Mutations in a minibinder against a Bacillaceae DUF1934 protein

The target is a DUF1934 domain-containing protein from Bacillaceae.

Target sequence: MADNQNHLKMPIKVTFQSEIINADNDREFVVFGADGQYYIKGDSEYIVFSEELEGKEKVDCFYKITDKEVRLKRSGDINMLQSFRAGETTDGSYQGGGARFQFETETEKVVLMKDPDKKRGCLQLDYKLKVQDQITGQYLITINYEEEQAR

Starting binder: QPLPDNVTMDVEYDGKKRTAQLVRYERIGSRLREVYALPADKFLEIISEGPSITARIIDESEVNR

All structures and outcomes here are computed predictions, with nothing measured in the lab.

Variant 1. Y13→M + R56→K alters binder strands 1 and 6. The starting design has no reliable docking position, so neither old residue has assignable contacts. The variant ranks about the same and is equally hard to place. The starting design remains the incumbent.

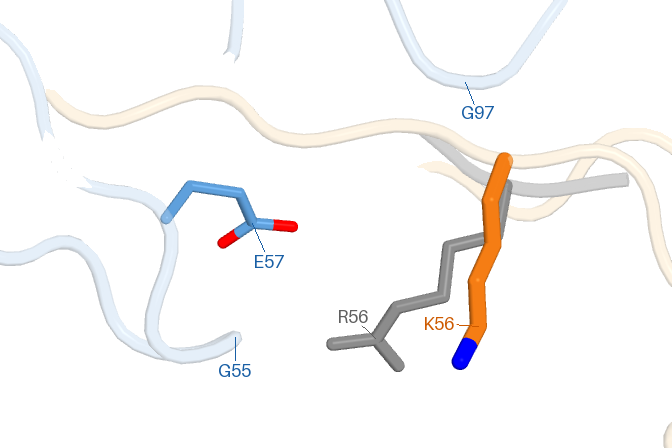
R56→K with target G55, E57 and G97; close-ups show the old side chain in gray, the new one in orange and target residues in blue. Here and below, any dashes link polar atoms that lie close in one sampled model; only those that persist from model to model count as bonds in the text.

Variant 2. V11→D + S52→E puts acids in strand 1 and a loop, at positions with no known partners. The pair is predicted to impair binding and is dropped. Docking stays uncertain, so contacts offer no explanation.

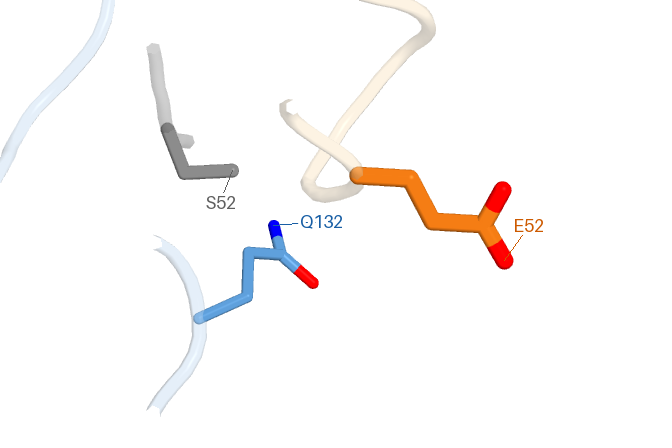
S52→E with target Q132, the old binder laid onto the new pose.

Variant 3. L32→N + L44→Q replaces leucines in strands 4 and 5, also without known partners, with polar amides. This ranks worse and is set aside. There is still no dependable complex to interpret, though losing hydrophobic surface may contribute.

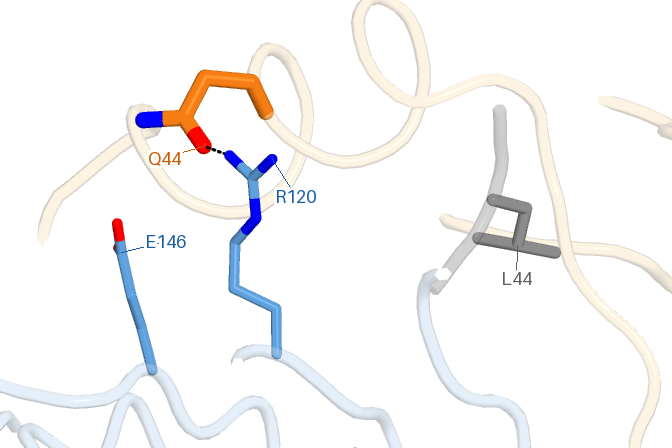
L44→Q with target R120 and E146, the old binder laid onto the new pose.

Variant 4. S48→F exchanges a small polar residue in strand 5, with no assignable contacts, for an aromatic one. Predicted affinity is higher, and this becomes the incumbent. The binder now docks in a defined way, with its F48 against target L129, V131 and T136. The ring probably anchors it by covering a largely nonpolar patch that serine cannot.

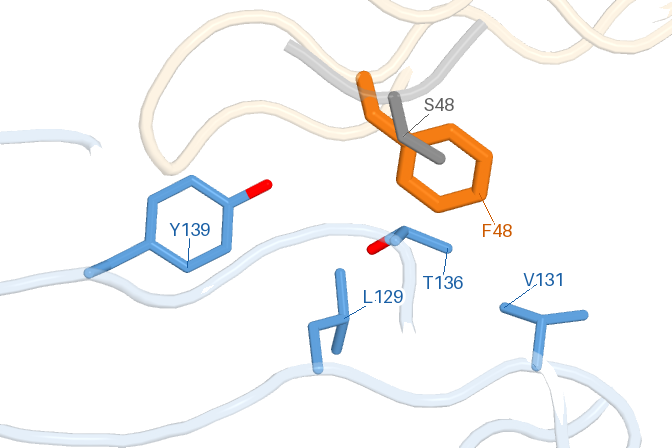
S48→F with target L129, V131, T136 and Y139.

Variant 5. V11→I + F48→I changes the valine resting on target A99 and the ring on target L129, V131 and T136. The calculation disfavors it, and the incumbent stays. Binder I11 only grazes target R100 and F101, while binder I48 keeps target L129 and T136 but loses V131. Both fits look poorer, so either mutation could be responsible.

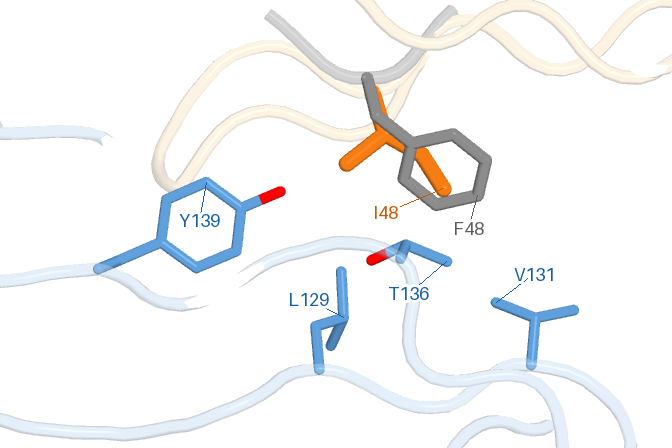
F48→I with target L129, V131, T136 and Y139.

Variant 6. I53→Y alters a binder loop residue nestled among target M80, Y94, F101, F103 and L129. It ranks far worse and is rejected. The binder can no longer be placed reliably. This hydrophobic pocket probably lacks room for a long, rigid ring with a hydroxyl at its tip.

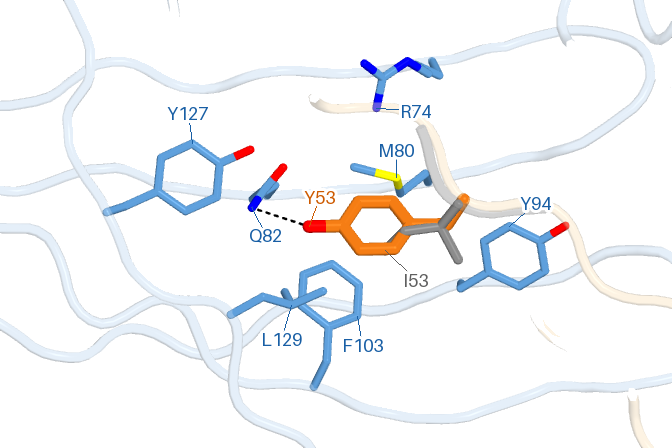
I53→Y with target R74, M80, Q82, Y94, F103, Y127 and L129.

Variant 7. L32→H + F48→K replaces the leucine against target T136 and the neighboring ring on target L129, V131 and T136. Predicted affinity is much lower, so neither is kept. The docking becomes uncertain. Burying lysine's charge on a nonpolar patch is a plausible cost, though the histidine may add to it.

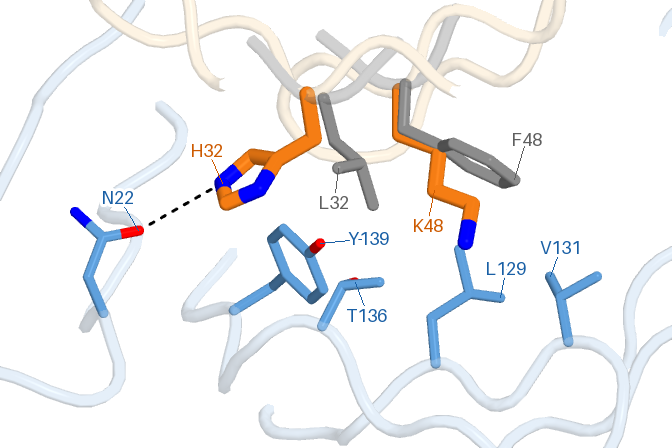
F48→K and L32→H with target N22, L129, V131, T136 and Y139.

Variant 8. T8→Q + F48→H changes a strand 1 residue that brushes target Q132, along with that same ring. Predicted binding is essentially unchanged, and the incumbent stands. Binder Q8 still brushes target Q132, binder H48 only skims target L129, T136 and Y139, and binder I53 loses target F103. These lighter contacts do not explain the tie, but a flat ring may be what matters at position 48.

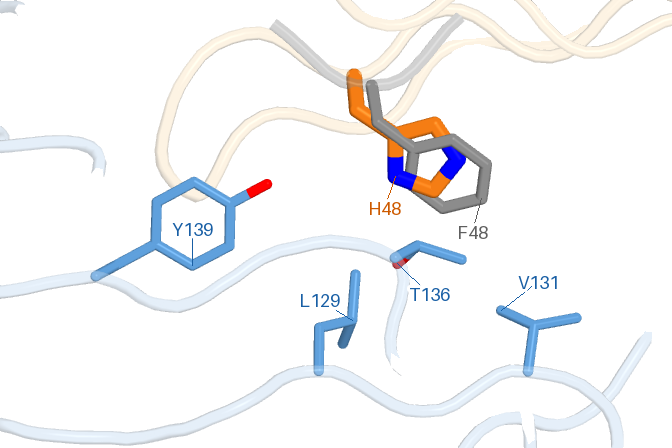
F48→H with target L129, V131, T136 and Y139.

Variant 9. E12→K + F48→L reverses the charge of a residue whose backbone hydrogen-bonds to that of target R100, and swaps the ring over target L129, V131 and T136 for leucine. This is computed to be strongly unfavorable and is discarded. No reliable docking survives. Lysine may repel the target arginine and leucine may cover the patch poorly, but the effects cannot be separated.

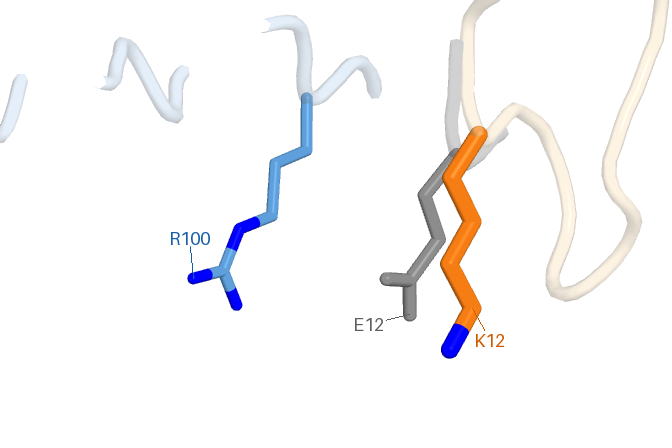
E12→K with target R100.

Variant 10. I53→V + A55→E shortens the isoleucine in the target's M80 pocket and replaces a strand 6 alanine that touches target Y94 and bonds to it through the backbone. The pair ranks far worse and is dropped. The complex loses its defined arrangement. Valine may underfill the pocket, or glutamate may be too long and charged for the space beside target Y94.

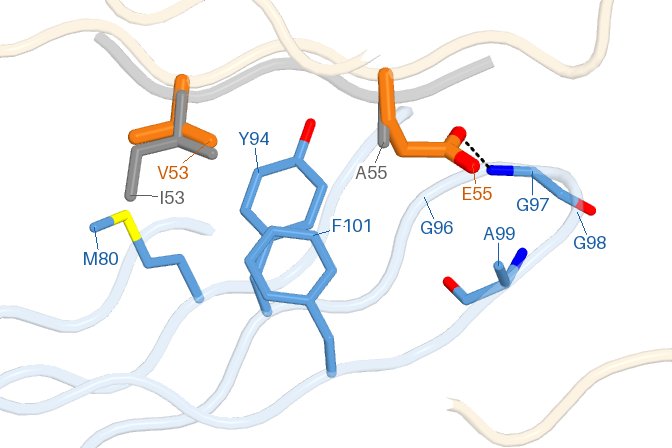
I53→V and A55→E with target M80, Y94, G96, G97, G98, A99 and F101.

Variant 11. T54→R + A55→T changes adjacent strand 6 residues, which lie against target L53 and Y94 respectively. It is predicted to improve binding, and both mutations enter the incumbent. Binder R54 extends along target L53, E54, G55 and E57, forming a salt bridge with target E54, as binder R31 now does too. Binder T55 keeps the backbone bond and adds hydrogen bonds to target Y94 and the G96 backbone. These polar gains seem to outweigh binder I53 losing target F103 and L129.

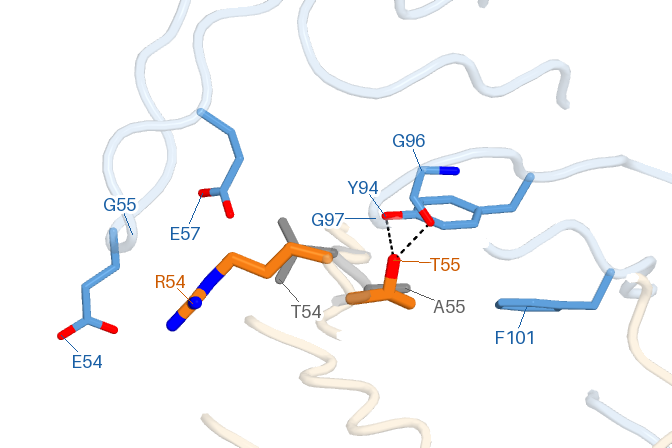
A55→T and T54→R with target E54, G55, E57, Y94, G96, G97 and F101.

Variant 12. I57→S replaces a strand 6 residue in glancing contact with target G97. The calculation disfavors it, so isoleucine stays. Serine finds no stable partner, and the salt bridge from binder R54 to target E54 disappears. The cost may be indirect, since isoleucine favors strand structure and could steady this part of the binder.

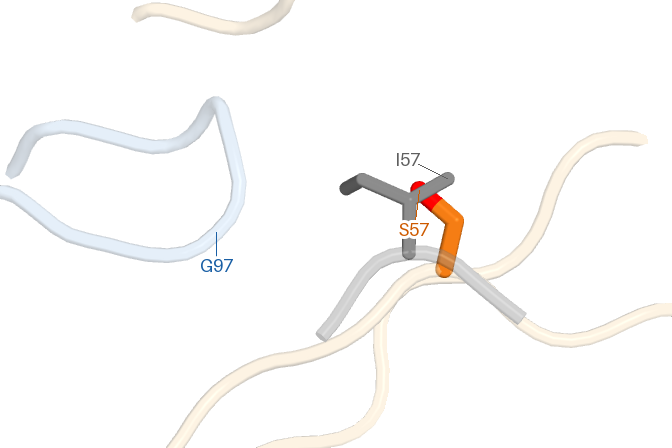
I57→S with target G97.

Variant 13. M9→L + S52→A changes a strand 1 methionine against target F101 and Q132, and a loop serine that grazes target E51, L53 and R74. This ranks better and becomes the incumbent. Binder L9 keeps only target F101, while binder A52 settles against target L53 and R74. Binder I53 regains target F103, and binder S30 gains contact with target I20 and a hydrogen bond to target E28. Snugger seating is a likely reason, though neither mutation can be credited alone.

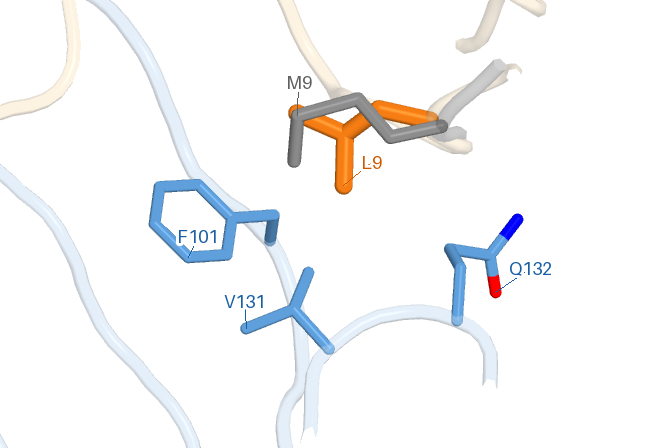
M9→L with target F101, V131 and Q132.

Variant 14. Y25→R + S30→A changes a strand 3 tyrosine with no lasting target contact and the loop serine that touches target I20 and hydrogen-bonds to target E28. The calculation finds little difference, and the incumbent is retained. Binder A30 touches target E28 without those bonds, and binder I53 loses target F103 and L129. Binder V7 and, faintly, R25 reach target Q134. Gains and losses may cancel.

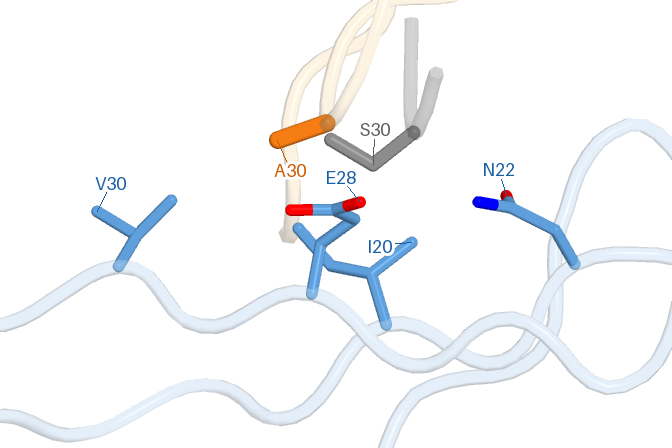
S30→A with target I20, N22, E28 and V30.

Variant 15. L44→Y + R54→I replaces the strand 5 leucine on target A99 and the arginine along target L53, E54, G55 and E57. It ranks level with the incumbent and is not adopted. Binder Y44 contacts target G97, A99 and F101 and hydrogen-bonds to the G96 backbone, while binder I54 keeps only target L53 and E54. Binder V11, A52 and I53 lose target A99, L53 and F103 respectively. Either arginine is dispensable or the tyrosine compensates.

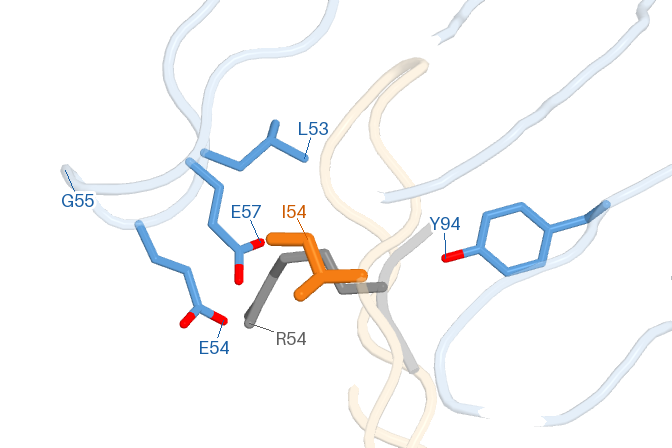
R54→I with target L53, E54, G55, E57 and Y94.

Variant 16. I28→R + S30→A changes a strand 3 isoleucine with no persistent target contact, and again the serine beside target I20 and E28. The pair is computed to be favorable and is carried forward. Binder R28 has no stable partner either, binder A30 touches target I20 and E28, and binder P51 gains target Y139. These contacts do not clearly explain the gain. Since S30→A was part of a tie in variant 14, the arginine may help, perhaps through longer-range attraction to acidic target residues.

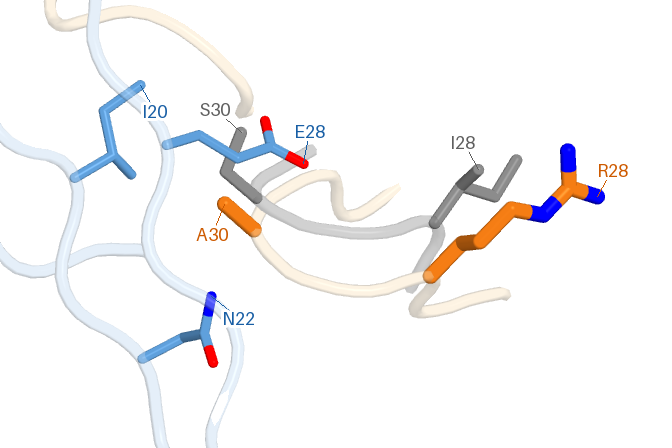
S30→A and I28→R with target I20, N22 and E28.

Variant 17. R18→Y + T55→A changes a strand 2 arginine with no regular target contact, and the threonine that touches target Y94 and F101 and hydrogen-bonds to Y94 and G96. Predicted affinity is lower, and the incumbent holds. Binder Y18 finds no partner, and binder A55 keeps only its packing and backbone bond with target Y94. Binder L44 gains target F101, but binder V11 loses it and target A99. The missing threonine hydroxyl is the likelier cause, consistent with variant 11.

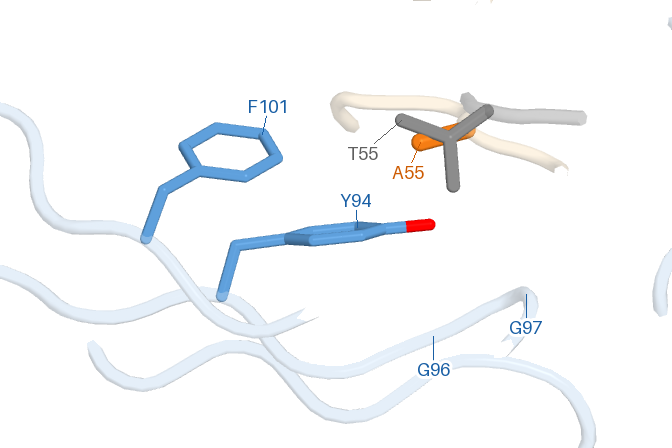
T55→A with target Y94, G96, G97 and F101.

Variant 18. V11→R + G50→W enlarges the valine against target A99 and F101, and a loop glycine whose backbone hydrogen-bonds to target Y139. This is predicted to impair binding severely and is rejected. The binder's placement becomes unreliable. Tryptophan may crowd or distort the loop, while arginine would put charge on a nonpolar surface.

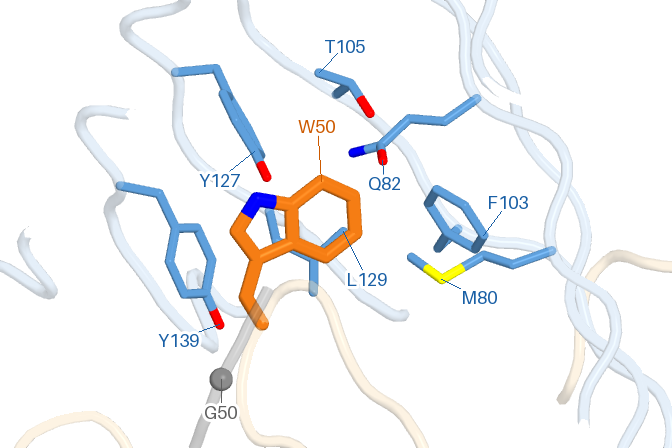
G50→W with target M80, Q82, F103, T105, Y127, L129 and Y139, the variant laid onto the earlier design's pose.

Variant 19. R27→M + A30→F replaces a strand 3 arginine lightly touching target N22, I135 and T136, and the alanine on target I20 and E28. The ranking hardly moves, so the incumbent stays. Binder F30 spreads over target I20, N22, D26, R27 and E28, but binder M27 has no lasting contact and binder P51 loses target F16. The ring may gain little on this mostly polar surface.

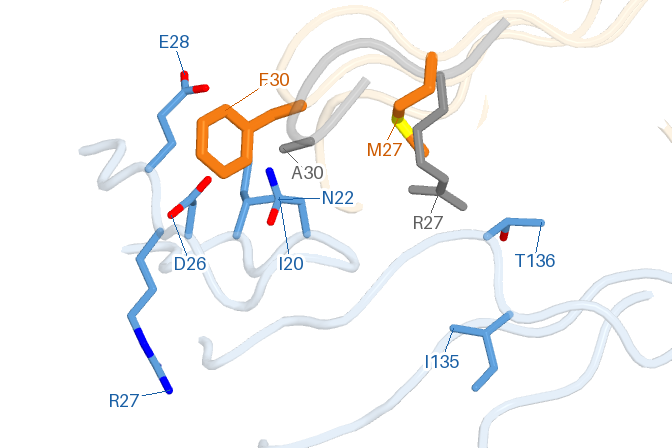
A30→F and R27→M with target I20, N22, D26, R27, E28, I135 and T136.

The best design overall is variant 16, carrying M9→L + I28→R + S30→A + S48→F + S52→A + T54→R + A55→T. It ranks far better than the start and has a confidently predicted interface.

Final binder: QPLPDNVTLDVEYDGKKRTAQLVRYERRGARLREVYALPADKFLEIIFEGPAIRTRIIDESEVNR

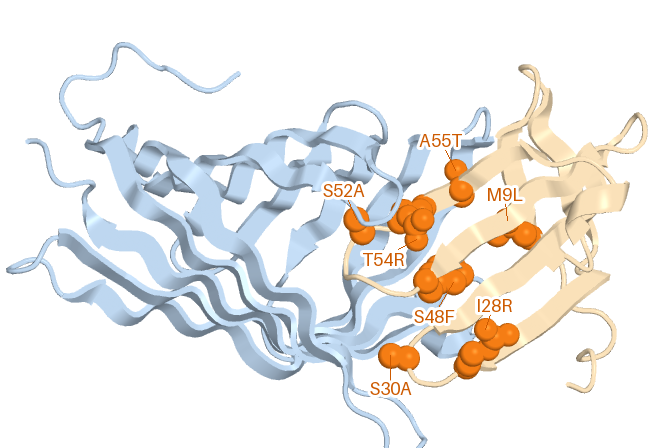
The whole final complex, with the target in pale blue, the binder in pale orange and side chains that differ from the start as orange spheres.

The predictions favor an interface built on binder positions 48 to 55. Position 48 suits a ring over target L129, V131 and T136, with phenylalanine the best supported and histidine apparently tolerated. Position 53 suits isoleucine in the pocket of target M80, Y94, F101, F103 and L129. Between them, binder G50 bonds to target Y139, binder P51 covers target F16, S18, Y139 and I141, and a small binder A52 fits against target L53 and R74. Threonine appears preferred at 55, bonding to target Y94 and G96. Binder R54 pairs with target E57 in the final model, but may be replaceable.

Around this core, the favored design keeps nonpolar binder L9, V11, L44 and I46 on target A99 and F101, binder L32 on target T136, and binder E12 in backbone pairing with target R100. Position 30 appears permissive.

The calculations argue most directly against tyrosine at binder position 53 and serine at 57. Paired mutations also suggest avoiding aliphatic residues or lysine at 48, charge at 11, lysine at 12, polar residues at 32, bulk at 50, valine at 53 and glutamate at 55.